# Varying an antibody against the RNA-binding protein JIR001_01680

The surface this antibody covered on JIR001_01680, a bacterial RNA-binding protein, centered on a loop that mixes glycines, hydrophobic side chains and a glutamate. A helix carrying methionine, arginine and lysine flanked it, as did a strand with more hydrophobic residues.

Target sequence: MLYEKVKQATNMVIGTKQTKKAIEQGKAQEVIVAKDADDKVTAPIISMCRDRGIAVVHVDSMRELGKACGIEVGAAAVAILK

Starting antibody, heavy-chain (VH) and light-chain (VL) variable domains: VH: QVQLQESGPGLVKPSETLSLTCTVSGFSASSSSIHWVRQAPGKGLEWLGVIFKNGFINYNTPFTSRLTISVDTSKNQFSLKLSSVTAADTAVYYCARTLDWVFDHWGQGTLVTVSS VL: EIVLTQSPDFQSVTPKEKVTITCRASQSIQDLLHWYQQKPDQSPKLLIKHANQLQSGIPSRFSGSGSGTDFTLTINSLEAEDAATYYCQQMQMYPVTFGQGTKLEIK

Folding the sequences together gives this model.
């Protein structure tokens, strides 16, 4: 169920840089972060979401998140777009 | 037999656009992700970007303003364009296929020299 | 960005000796670390995938170990044809990065 939302998304950005940009631009509906990512990578994203009232979902692994996005590289953060 | 082959001009003038093609055989371009990697003479490997089979593209940060990667699935061809080149862009350019999260096949590479 | 630091940068070695090359990641990459061999004027060739899995067709004298941040490529009983540059590479997150390389030469 948790990864199914990502697998079914037709409008998203993948990666910490693109996720931050989507949050700053007000385009992010929901943000997913991986628990095994370094806090230095995820903490700024979580803080930005909190400040803007954007829902944050935590998943167990970068590898599984990347797989769910249909890529063969791990992902620390993903934004589902409005 | 899985094969990748890079092709393009060997010489490009400064400020112009470098254009390369990666032609693949033994697998379908629509079913695979292709990365581009370059290597300046005597230097290490530098990742440029990727186009995934689902159409998602990601570029290495220094190249986001100059680099375009694309695919033509009907021709089994991937393309790379790098604009506004300088001598620092002189390198051997490789395309590489991803299987099971690793580069299992690389093309032979093509040298591009940027010179007046 | 995940930095991969290899050691040593260069090593001159005698045939039949055991060679060890290390790769250290700036943050955990779990087992998403791969090793490539590159001979002069050739493209890289996959040796070890997922830290410790020998690629088909690669001699058994090559092995890999490690997880997390510290990884090792081992060549047991070096052969002359193993003179090359070796790179580690990670797939844990963007950007995809390589170690700076380790050049092995035969004495």
């Amino acid at each position: 169920m948790l990864y199914e939302k990502v697998k079914q998304a037709t409008n998203m950005v993948i990666g910490t840089k693109q996720t931050k940009k989507a949050i700053e631009q007000g385009k992010a509906q929901e943000v997913i972060v991986a628990k095994d990512a370094d806090d230095k990578v995820t903490a700024p994203i979580i803080s930005m979401c909190r400040d803007r009232g954007i829902a944050v979902v935590h998943v167990d692994s970068m590898r599984e998140l990347g797989k769910a996005c249909g890529i063969e590289v791990g992902a620390a953060a993903v934004a589902i777009l409005k | 037999q899985v094969q990748l082959q890079e092709s393009g001009p060997g010489l490009v003038k400064p400020s112009e656009t470098l254009s390369l093609t990666c032609t693949v055989s033994g697998f379908s371009a629509s079913s695979s992700s292709i990365h581009w990697v370059r290597q300046a003479p005597g230097k290490g490997l530098e990742w440029l970007g990727v186009i995934f089979k689902n159409g998602f593209i990601n570029y290495n940060t220094p190249f986001t303003s100059r680099l375009t990667i694309s695919v033509d699935t009907s021709k089994n061809q991937f393309s790379l364009k790098l604009s506004s080149v300088t001598a620092a862009d002189t390198a051997v350019y490789y395309c590489a296929r991803t299987l099971d999260w690793v580069f299992d096949h690389w093309g032979q590479g093509t040298l591009v020299t940027v010179s007046s | 960005e995940i930095v991969l630091t290899q050691s040593p940068d260069f090593q001159s070695v005698t045939p039949k000796e055991k060679v060890t090359i290390t790769c250290r990641a700036s943050q955990s990459i779990q087992d998403l670390l791969h090793w490539y061999q590159q001979k002069p004027d050739q493209s890289p060739k996959l040796l070890i995938k997922h830290a410790n899995q020998l690629q088909s067709g690669i001699p058994s004298r090559f092995s890999g170990s490690g997880s997390g941040t510290d990884f090792t490529l081992t060549i047991n009983s070096l052969e002359a044809e193993d003179a090359a540059t070796y790179y580690c590479q990670q797939m844990q997150m963007y950007p995809v990065t390589f170690g700076q390389g380790t050049k092995l030469e035969i004495k």

All structures and binding effects here were predicted by computer, and none was measured in an experiment. Each step applied script-chosen edits to the working design, meaning the best variant so far, and was judged against it. Residues are numbered sequentially along each chain, not by an antibody convention.

## Step 1: heavy-chain F52M + light-chain Q92N

Heavy-chain F52, in the CDR-H2 loop, rested against target I71 and V73. Light-chain Q92, in CDR-L3, lay against target M62 and shared a backbone-to-backbone hydrogen bond with G74. Predicted binding with F52M + Q92N worsened. The variant could not be placed reliably on the target, so its contacts are unknown. Losing the ring or shortening the glutamine could each have cost packing.

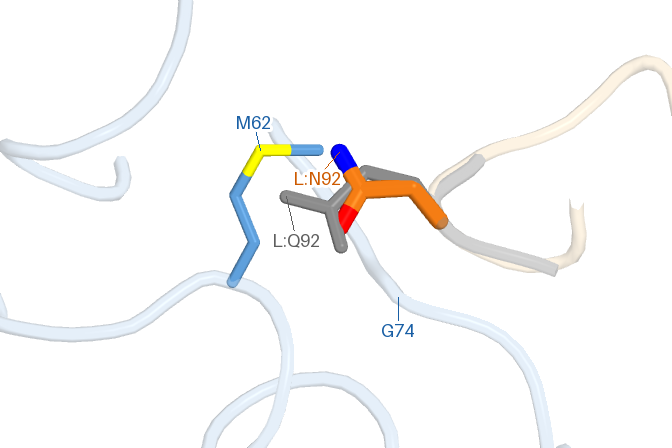
Light-chain Q92N near target M62 and G74, with the old side chain in gray, the new one in orange and target residues in blue. Only one of the repeated predictions is pictured each time, with dashes for its possible hydrogen bonds; the text goes by what most predictions agree on, which may be fewer bonds.

## Step 2: heavy-chain N54F

Heavy-chain N54, in CDR-H2, hydrogen-bonded to the backbone of target C69 and G70. In the modelled complex, N54F was an affinity-reducing change. No dependable structure emerged, but phenylalanine has no polar group to replace the amide, which probably explains the loss.

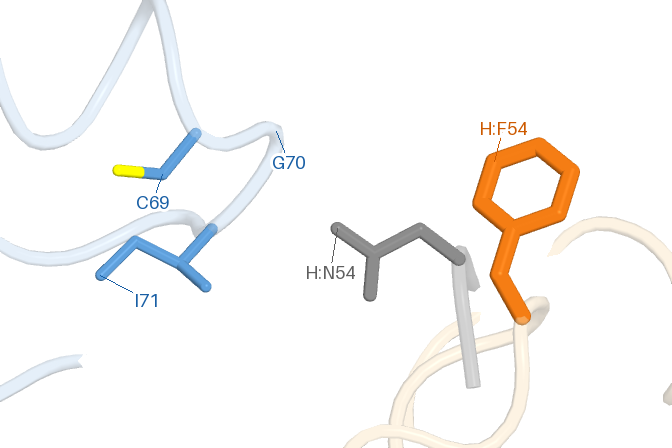
Heavy-chain N54F beside target C69, G70 and I71.

## Step 3: heavy-chain L99I

Heavy-chain L99, in CDR-H3, only grazed target E72. The L99I variant's predicted engagement with the target remained steady, and leucine stayed. Isoleucine made the same glancing contact, so moving a branch on this side chain apparently mattered little.

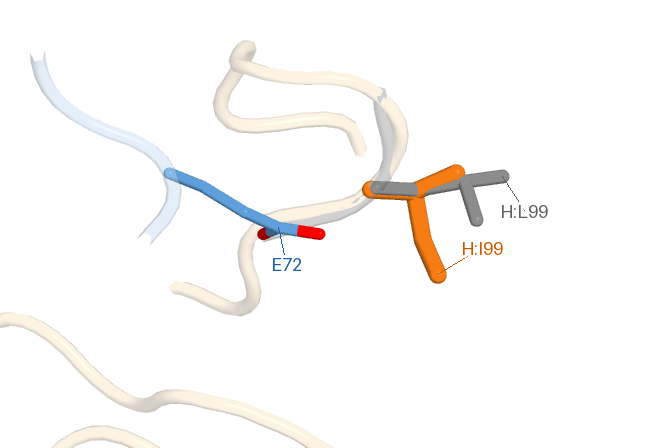
Heavy-chain L99I near target E72.

## Step 4: heavy-chain F56W

Heavy-chain F56, in CDR-H2, leaned on I14 in the target's strand. F56W was predicted to be a setback. The complex had no trustworthy arrangement, though one plausible reading is that the larger double ring fitted poorly against the strand.

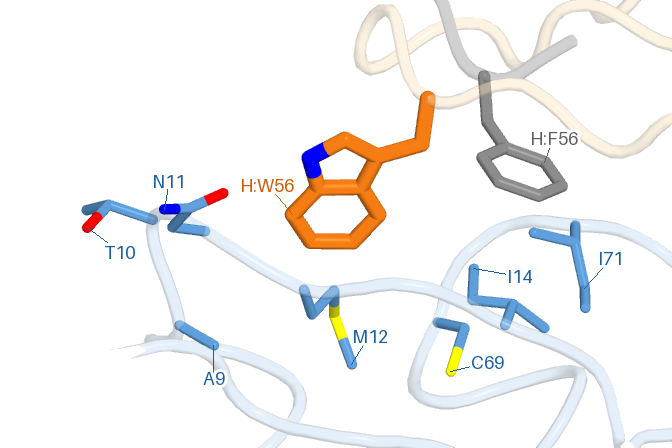
Heavy-chain F56W among target residues including M12, I14, C69 and I71.

## Step 5: heavy-chain F52H

This edit put a smaller, more polar ring where heavy-chain F52 met target I71 and V73. Computed binding with F52H improved, and the edit entered the working design.

Histidine kept the contact with target I71 but not V73, while heavy-chain D100 gained a backbone hydrogen bond to target E72. The smaller ring may have let CDR-H3 settle more favorably against the target loop.

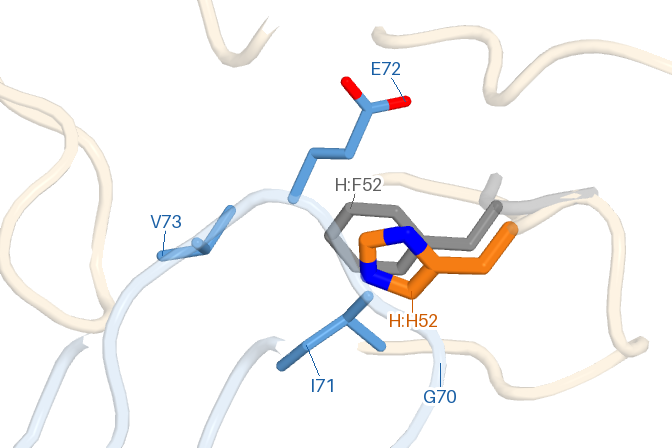
Heavy-chain F52H alongside target G70, I71, E72 and V73.

## Step 6: heavy-chain D100N + light-chain Q92H

Heavy-chain D100 made that backbone bond to target E72, and light-chain Q92 still touched target M62 and bonded to G74. For the antibody in complex with its target, D100N + Q92H was predicted to reduce affinity.

Both new residues kept those interactions, and light-chain M93 added packing against target M62. The contacts do not explain the decline, and neither edit can be singled out.

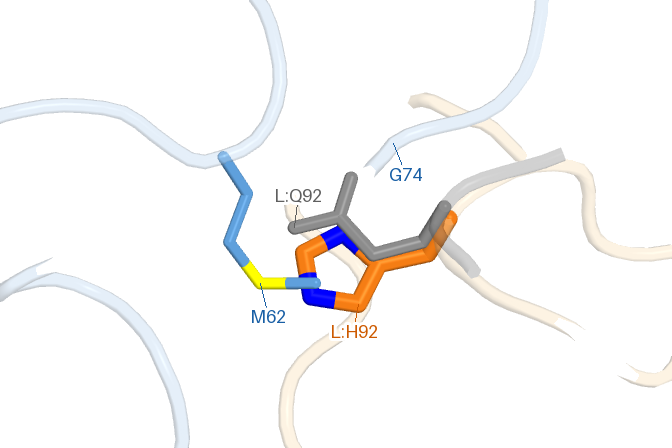
Light-chain Q92H with target M62 and G74.

## Step 7: heavy-chain K53H + F56Y

In CDR-H2, heavy-chain K53 brushed target E72, while heavy-chain F56 now lay across target M12 and I14. The K53H + F56Y variant's modelled engagement intensified, and both edits were carried forward.

Heavy-chain Y56 packed against target I14 and hydrogen-bonded to its backbone, whereas heavy-chain H53 only skimmed target G70. Light-chain M93 gained contact with target M62, and light-chain M91 lost its packing against target V73. Tyrosine's added hydroxyl offers a plausible reason for the gain, although this step alone could not separate the edits.

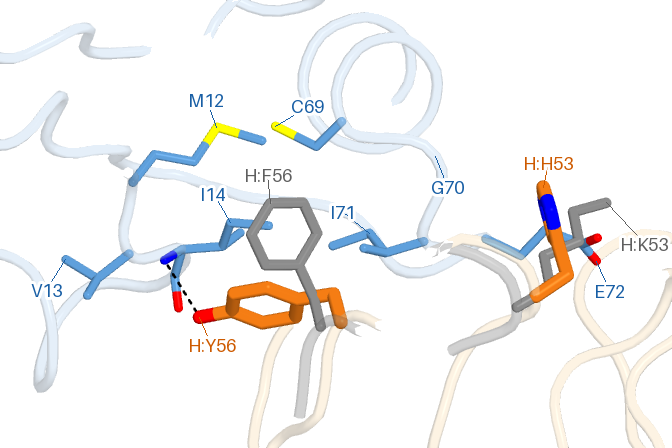
Heavy-chain K53H + F56Y with target M12 through I14 and C69 through E72.

## Step 8: light-chain M91L

Light-chain M91, in CDR-L3, paired its backbone with that of target G74. M91L was likely a wash for predicted binding, and it was not kept.

Leucine preserved the hydrogen bond, which uses no side-chain atoms. Heavy-chain N54 and W101 gained packing against target G70 and G66, respectively, while heavy-chain D100 lost its bond to target E72. These shifts may have canceled out.

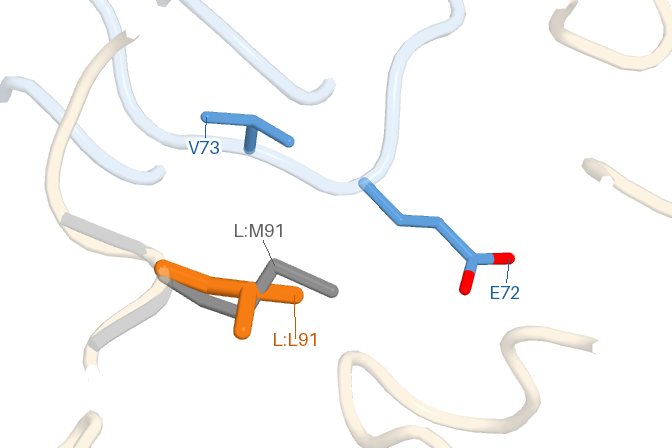
Light-chain M91L near target E72 and V73.

## Step 9: heavy-chain H52W + L99E

Heavy-chain H52 sat against target I71, and heavy-chain L99 had only marginal contact with target E72. Predicted binding with H52W + L99E improved, so the pair joined the working design.

Tryptophan spanned target I71, E72 and V73, while the new glutamate remained at the fringe of E72. Heavy-chain Y56 gained packing against target M12 but lost its hydrogen bond to I14. Broader coverage of the loop by tryptophan is the most visible explanation, but neither edit was tested alone.

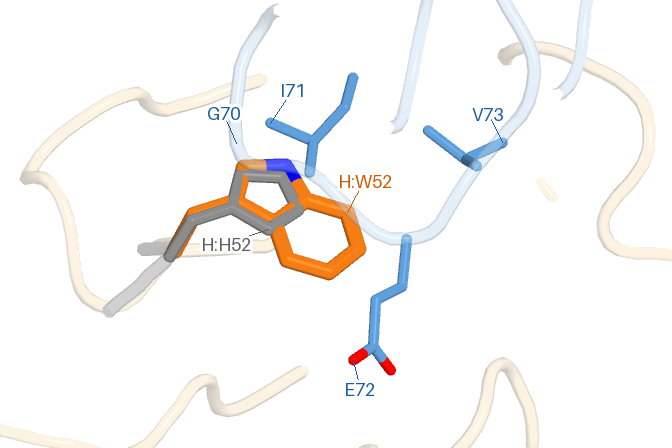
Heavy-chain H52W beside target G70, I71, E72 and V73.

## Step 10: light-chain M91R + Y94I

Light-chain M91 bonded to the backbone of target G74, and its CDR-L3 neighbor Y94 covered target I71 and V73. In the computed complex, M91R + Y94I was a strongly affinity-reducing change. No reliable binding geometry was found. A bulky positive charge near the hydrophobic loop residues, the loss of their aromatic cover, or both could have been responsible.

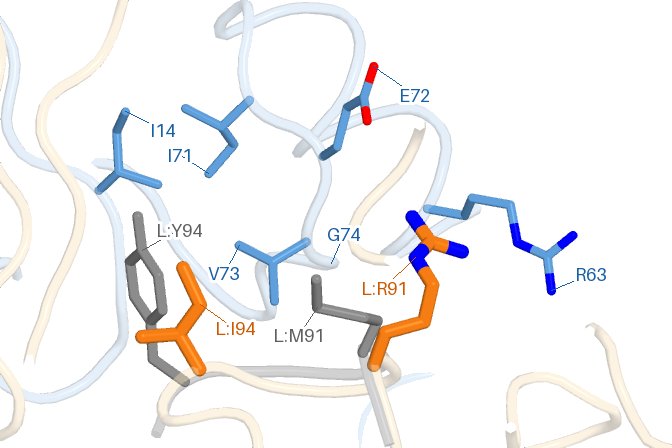
Light-chain M91R + Y94I laid onto the earlier design's pose, with target I14, R63 and I71 through G74.

## Step 11: heavy-chain H53K

Heavy-chain H53, lightly touching target G70, was changed back to lysine. The H53K variant's engagement was predicted to remain steady, and histidine stayed.

Lysine made no lasting contact with the target. This suggests that F56Y supplied most of the benefit in step 7, although the surrounding design had changed since then.

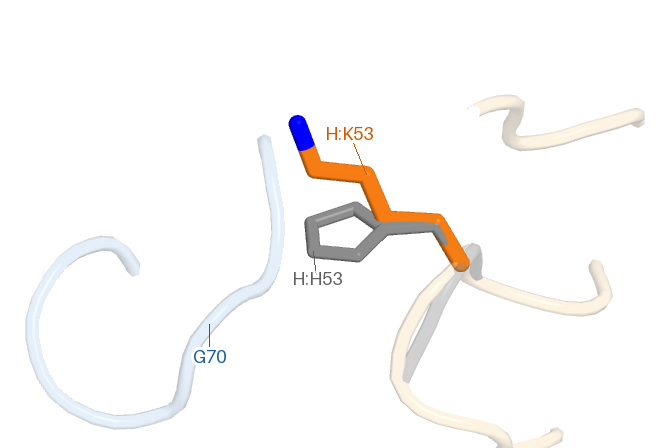
Heavy-chain H53K near target G70.

## Step 12: heavy-chain I57A

Heavy-chain I57, in CDR-H2, scarcely reached target Q18. I57A came out as a large predicted setback, and the antibody's placement became uncertain. So faint a contact does not explain the result. Isoleucine may instead have supported the shape of CDR-H2 in a way that the much smaller alanine could not.

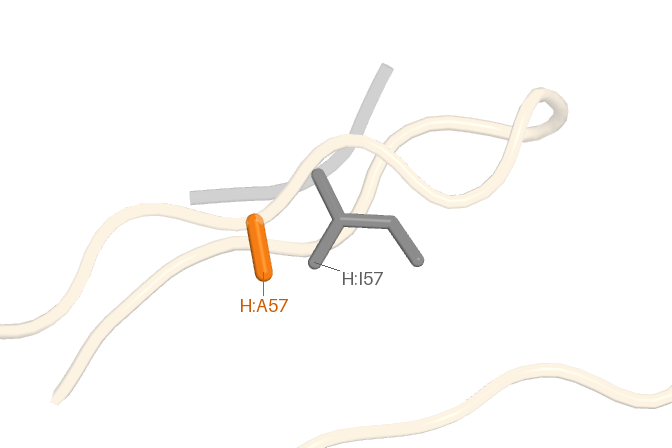
Heavy-chain I57A, with no target residue close enough to be drawn.

## Step 13: heavy-chain T98A

Heavy-chain T98, in CDR-H3, pressed against target E72. Modelled binding with T98A worsened sharply. Alanine was left with only a trace of that contact. Threonine's extra methyl and hydroxyl probably provided a close fit there, and may also have helped hold CDR-H3 in shape.

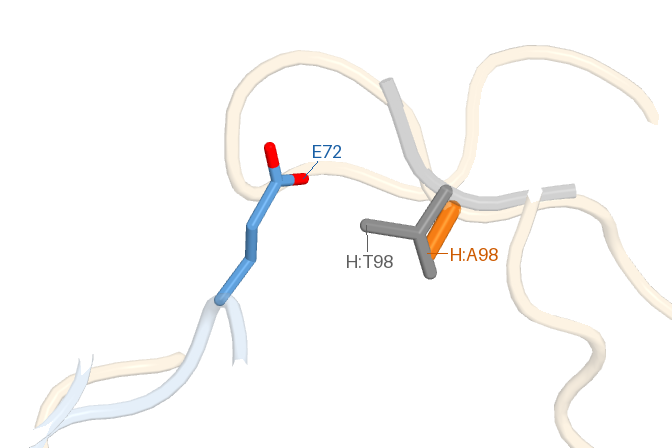
Heavy-chain T98A beside target E72.

## Step 14: heavy-chain Y56E + T98H

Heavy-chain Y56 covered target M12 and I14, while heavy-chain T98 met target E72. For the bound antibody, Y56E + T98H was computed to be an affinity-reducing change.

Glutamate touched target I14 but no longer M12, and histidine both packed against and hydrogen-bonded to target E72. Elsewhere, heavy-chain W101 lost contact with target G74, and light-chain Q30 lost a hydrogen bond to target R63. The new bond apparently could not offset these losses, though the blame cannot be divided between the edits.

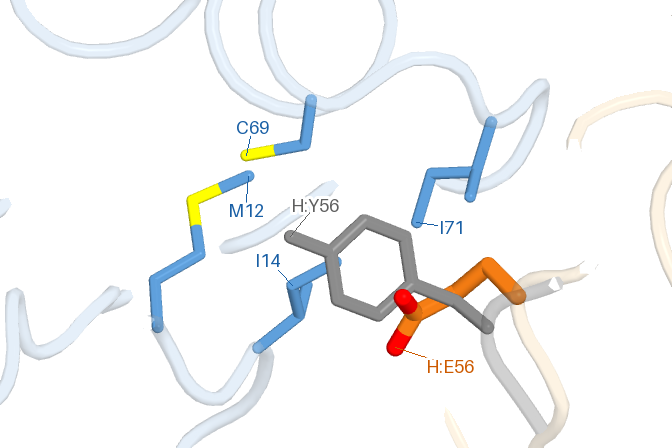
Heavy-chain Y56E with target M12, I14, C69 and I71.

## Step 15: light-chain L32F + Q92Y

Light-chain L32, in CDR-L1, rested on R63 in the target's helix. Light-chain Q92 touched the adjacent target M62 and bonded to the backbone of G74. The L32F + Q92Y variant's predicted engagement faded dramatically. Without a dependable structure the cause is uncertain, but one or both rings may have crowded the helix.

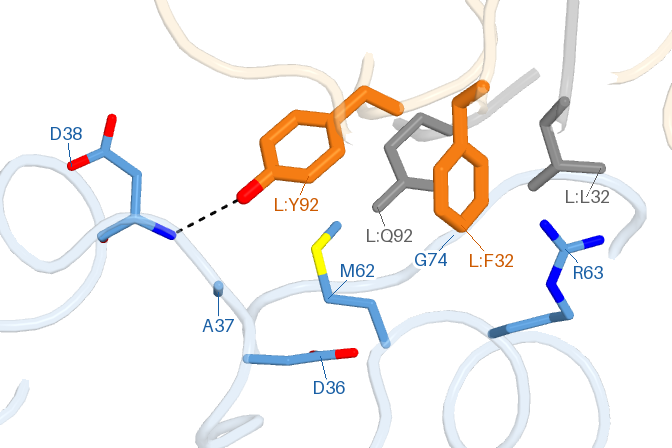
Light-chain L32F + Q92Y near target D36 through D38, M62, R63 and G74.

## Step 16: heavy-chain W52K + light-chain D31A

Heavy-chain W52 lay across target I71, E72 and V73, and light-chain D31, in CDR-L1, formed a salt bridge with target R63. W52K + D31A was likely a major setback for modelled binding. The variant found no convincing position on the target. It had given up both a broad aromatic surface and a complementary charge, and either loss could have mattered.

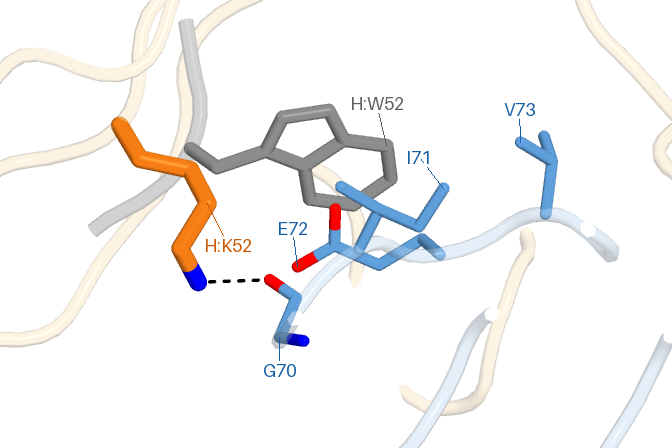
Heavy-chain W52K with target G70, I71, E72 and V73.

## Step 17: heavy-chain W101R + light-chain Q92L

Heavy-chain W101, in CDR-H3, bridged target R63 and K67 in the helix and E72, V73 and G74 in the loop, with a backbone hydrogen bond to E72. Light-chain Q92 met target M62 and G74. Predicted binding with W101R + Q92L worsened greatly.

No new contacts could be assigned with confidence. Arginine would plausibly pack less well than tryptophan and be repelled by the positive helix, but Q92L may also have contributed.

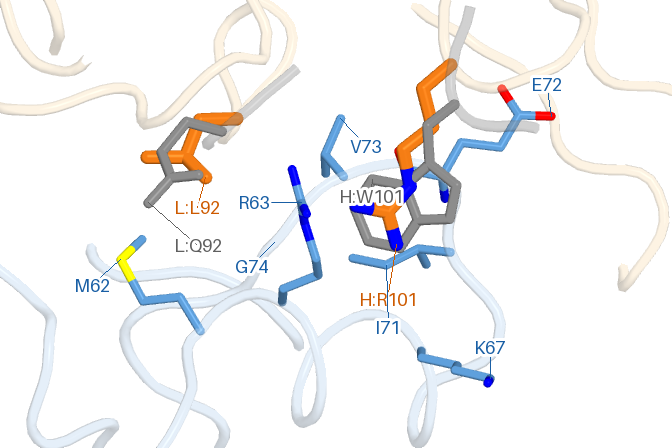
Heavy-chain W101R + light-chain Q92L among target M62, R63, K67 and I71 through V73, plus G74.

## The final design: heavy-chain F52W + K53H + F56Y + L99E

The working design from step 9 was the best of the series, with far better predicted binding than the start. Its light chain was unchanged.

Final sequence: VH: QVQLQESGPGLVKPSETLSLTCTVSGFSASSSSIHWVRQAPGKGLEWLGVIWHNGYINYNTPFTSRLTISVDTSKNQFSLKLSSVTAADTAVYYCARTEDWVFDHWGQGTLVTVSS VL: EIVLTQSPDFQSVTPKEKVTITCRASQSIQDLLHWYQQKPDQSPKLLIKHANQLQSGIPSRFSGSGSGTDFTLTINSLEAEDAATYYCQQMQMYPVTFGQGTKLEIK

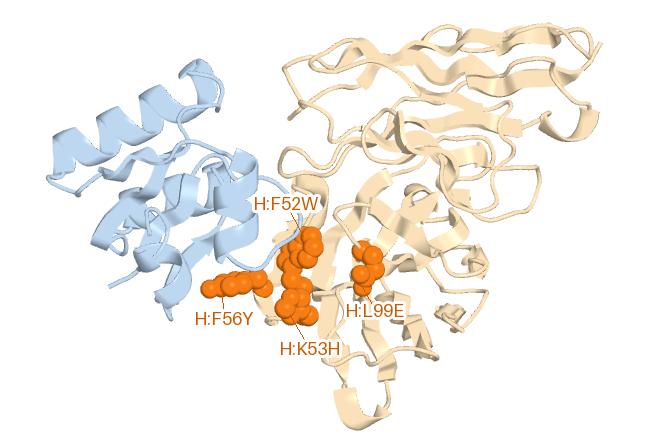
The whole final complex, with the target in pale blue, the antibody in pale orange and side chains that differ from the start as orange spheres.

## What this target wants from a binder

The predictions favored aromatic cover over the target loop from I71 to G74, supplied by heavy-chain W52 and W101 and light-chain Y94. They also favored compact polar residues alongside it: heavy-chain N54 to bond with the backbone of target C69 and G70, and heavy-chain T98 to fit against target E72. Over target M12 and I14, a single ring at heavy-chain position 56, apparently best as tyrosine, was preferred to tryptophan.

On the helix side, the best design met target R63 with light-chain Q30, D31 and L32, combining a hydrogen bond, a negative charge and aliphatic packing. Light-chain Q92 and M93 covered target M62, while the backbones of light-chain M91 and Q92 bonded to target G74. Every replacement of that glutamine fared worse, though always alongside another edit.

The predictions tolerated lysine or histidine at heavy-chain position 53, and conservative swaps at heavy-chain 99 and light-chain 91. They argued most directly against heavy-chain N54F, F56W, I57A and T98A, with I57A showing that a residue can matter while hardly meeting the target. Paired edits also suggested avoiding charged replacements for the interface aromatics and extra bulk against the helix.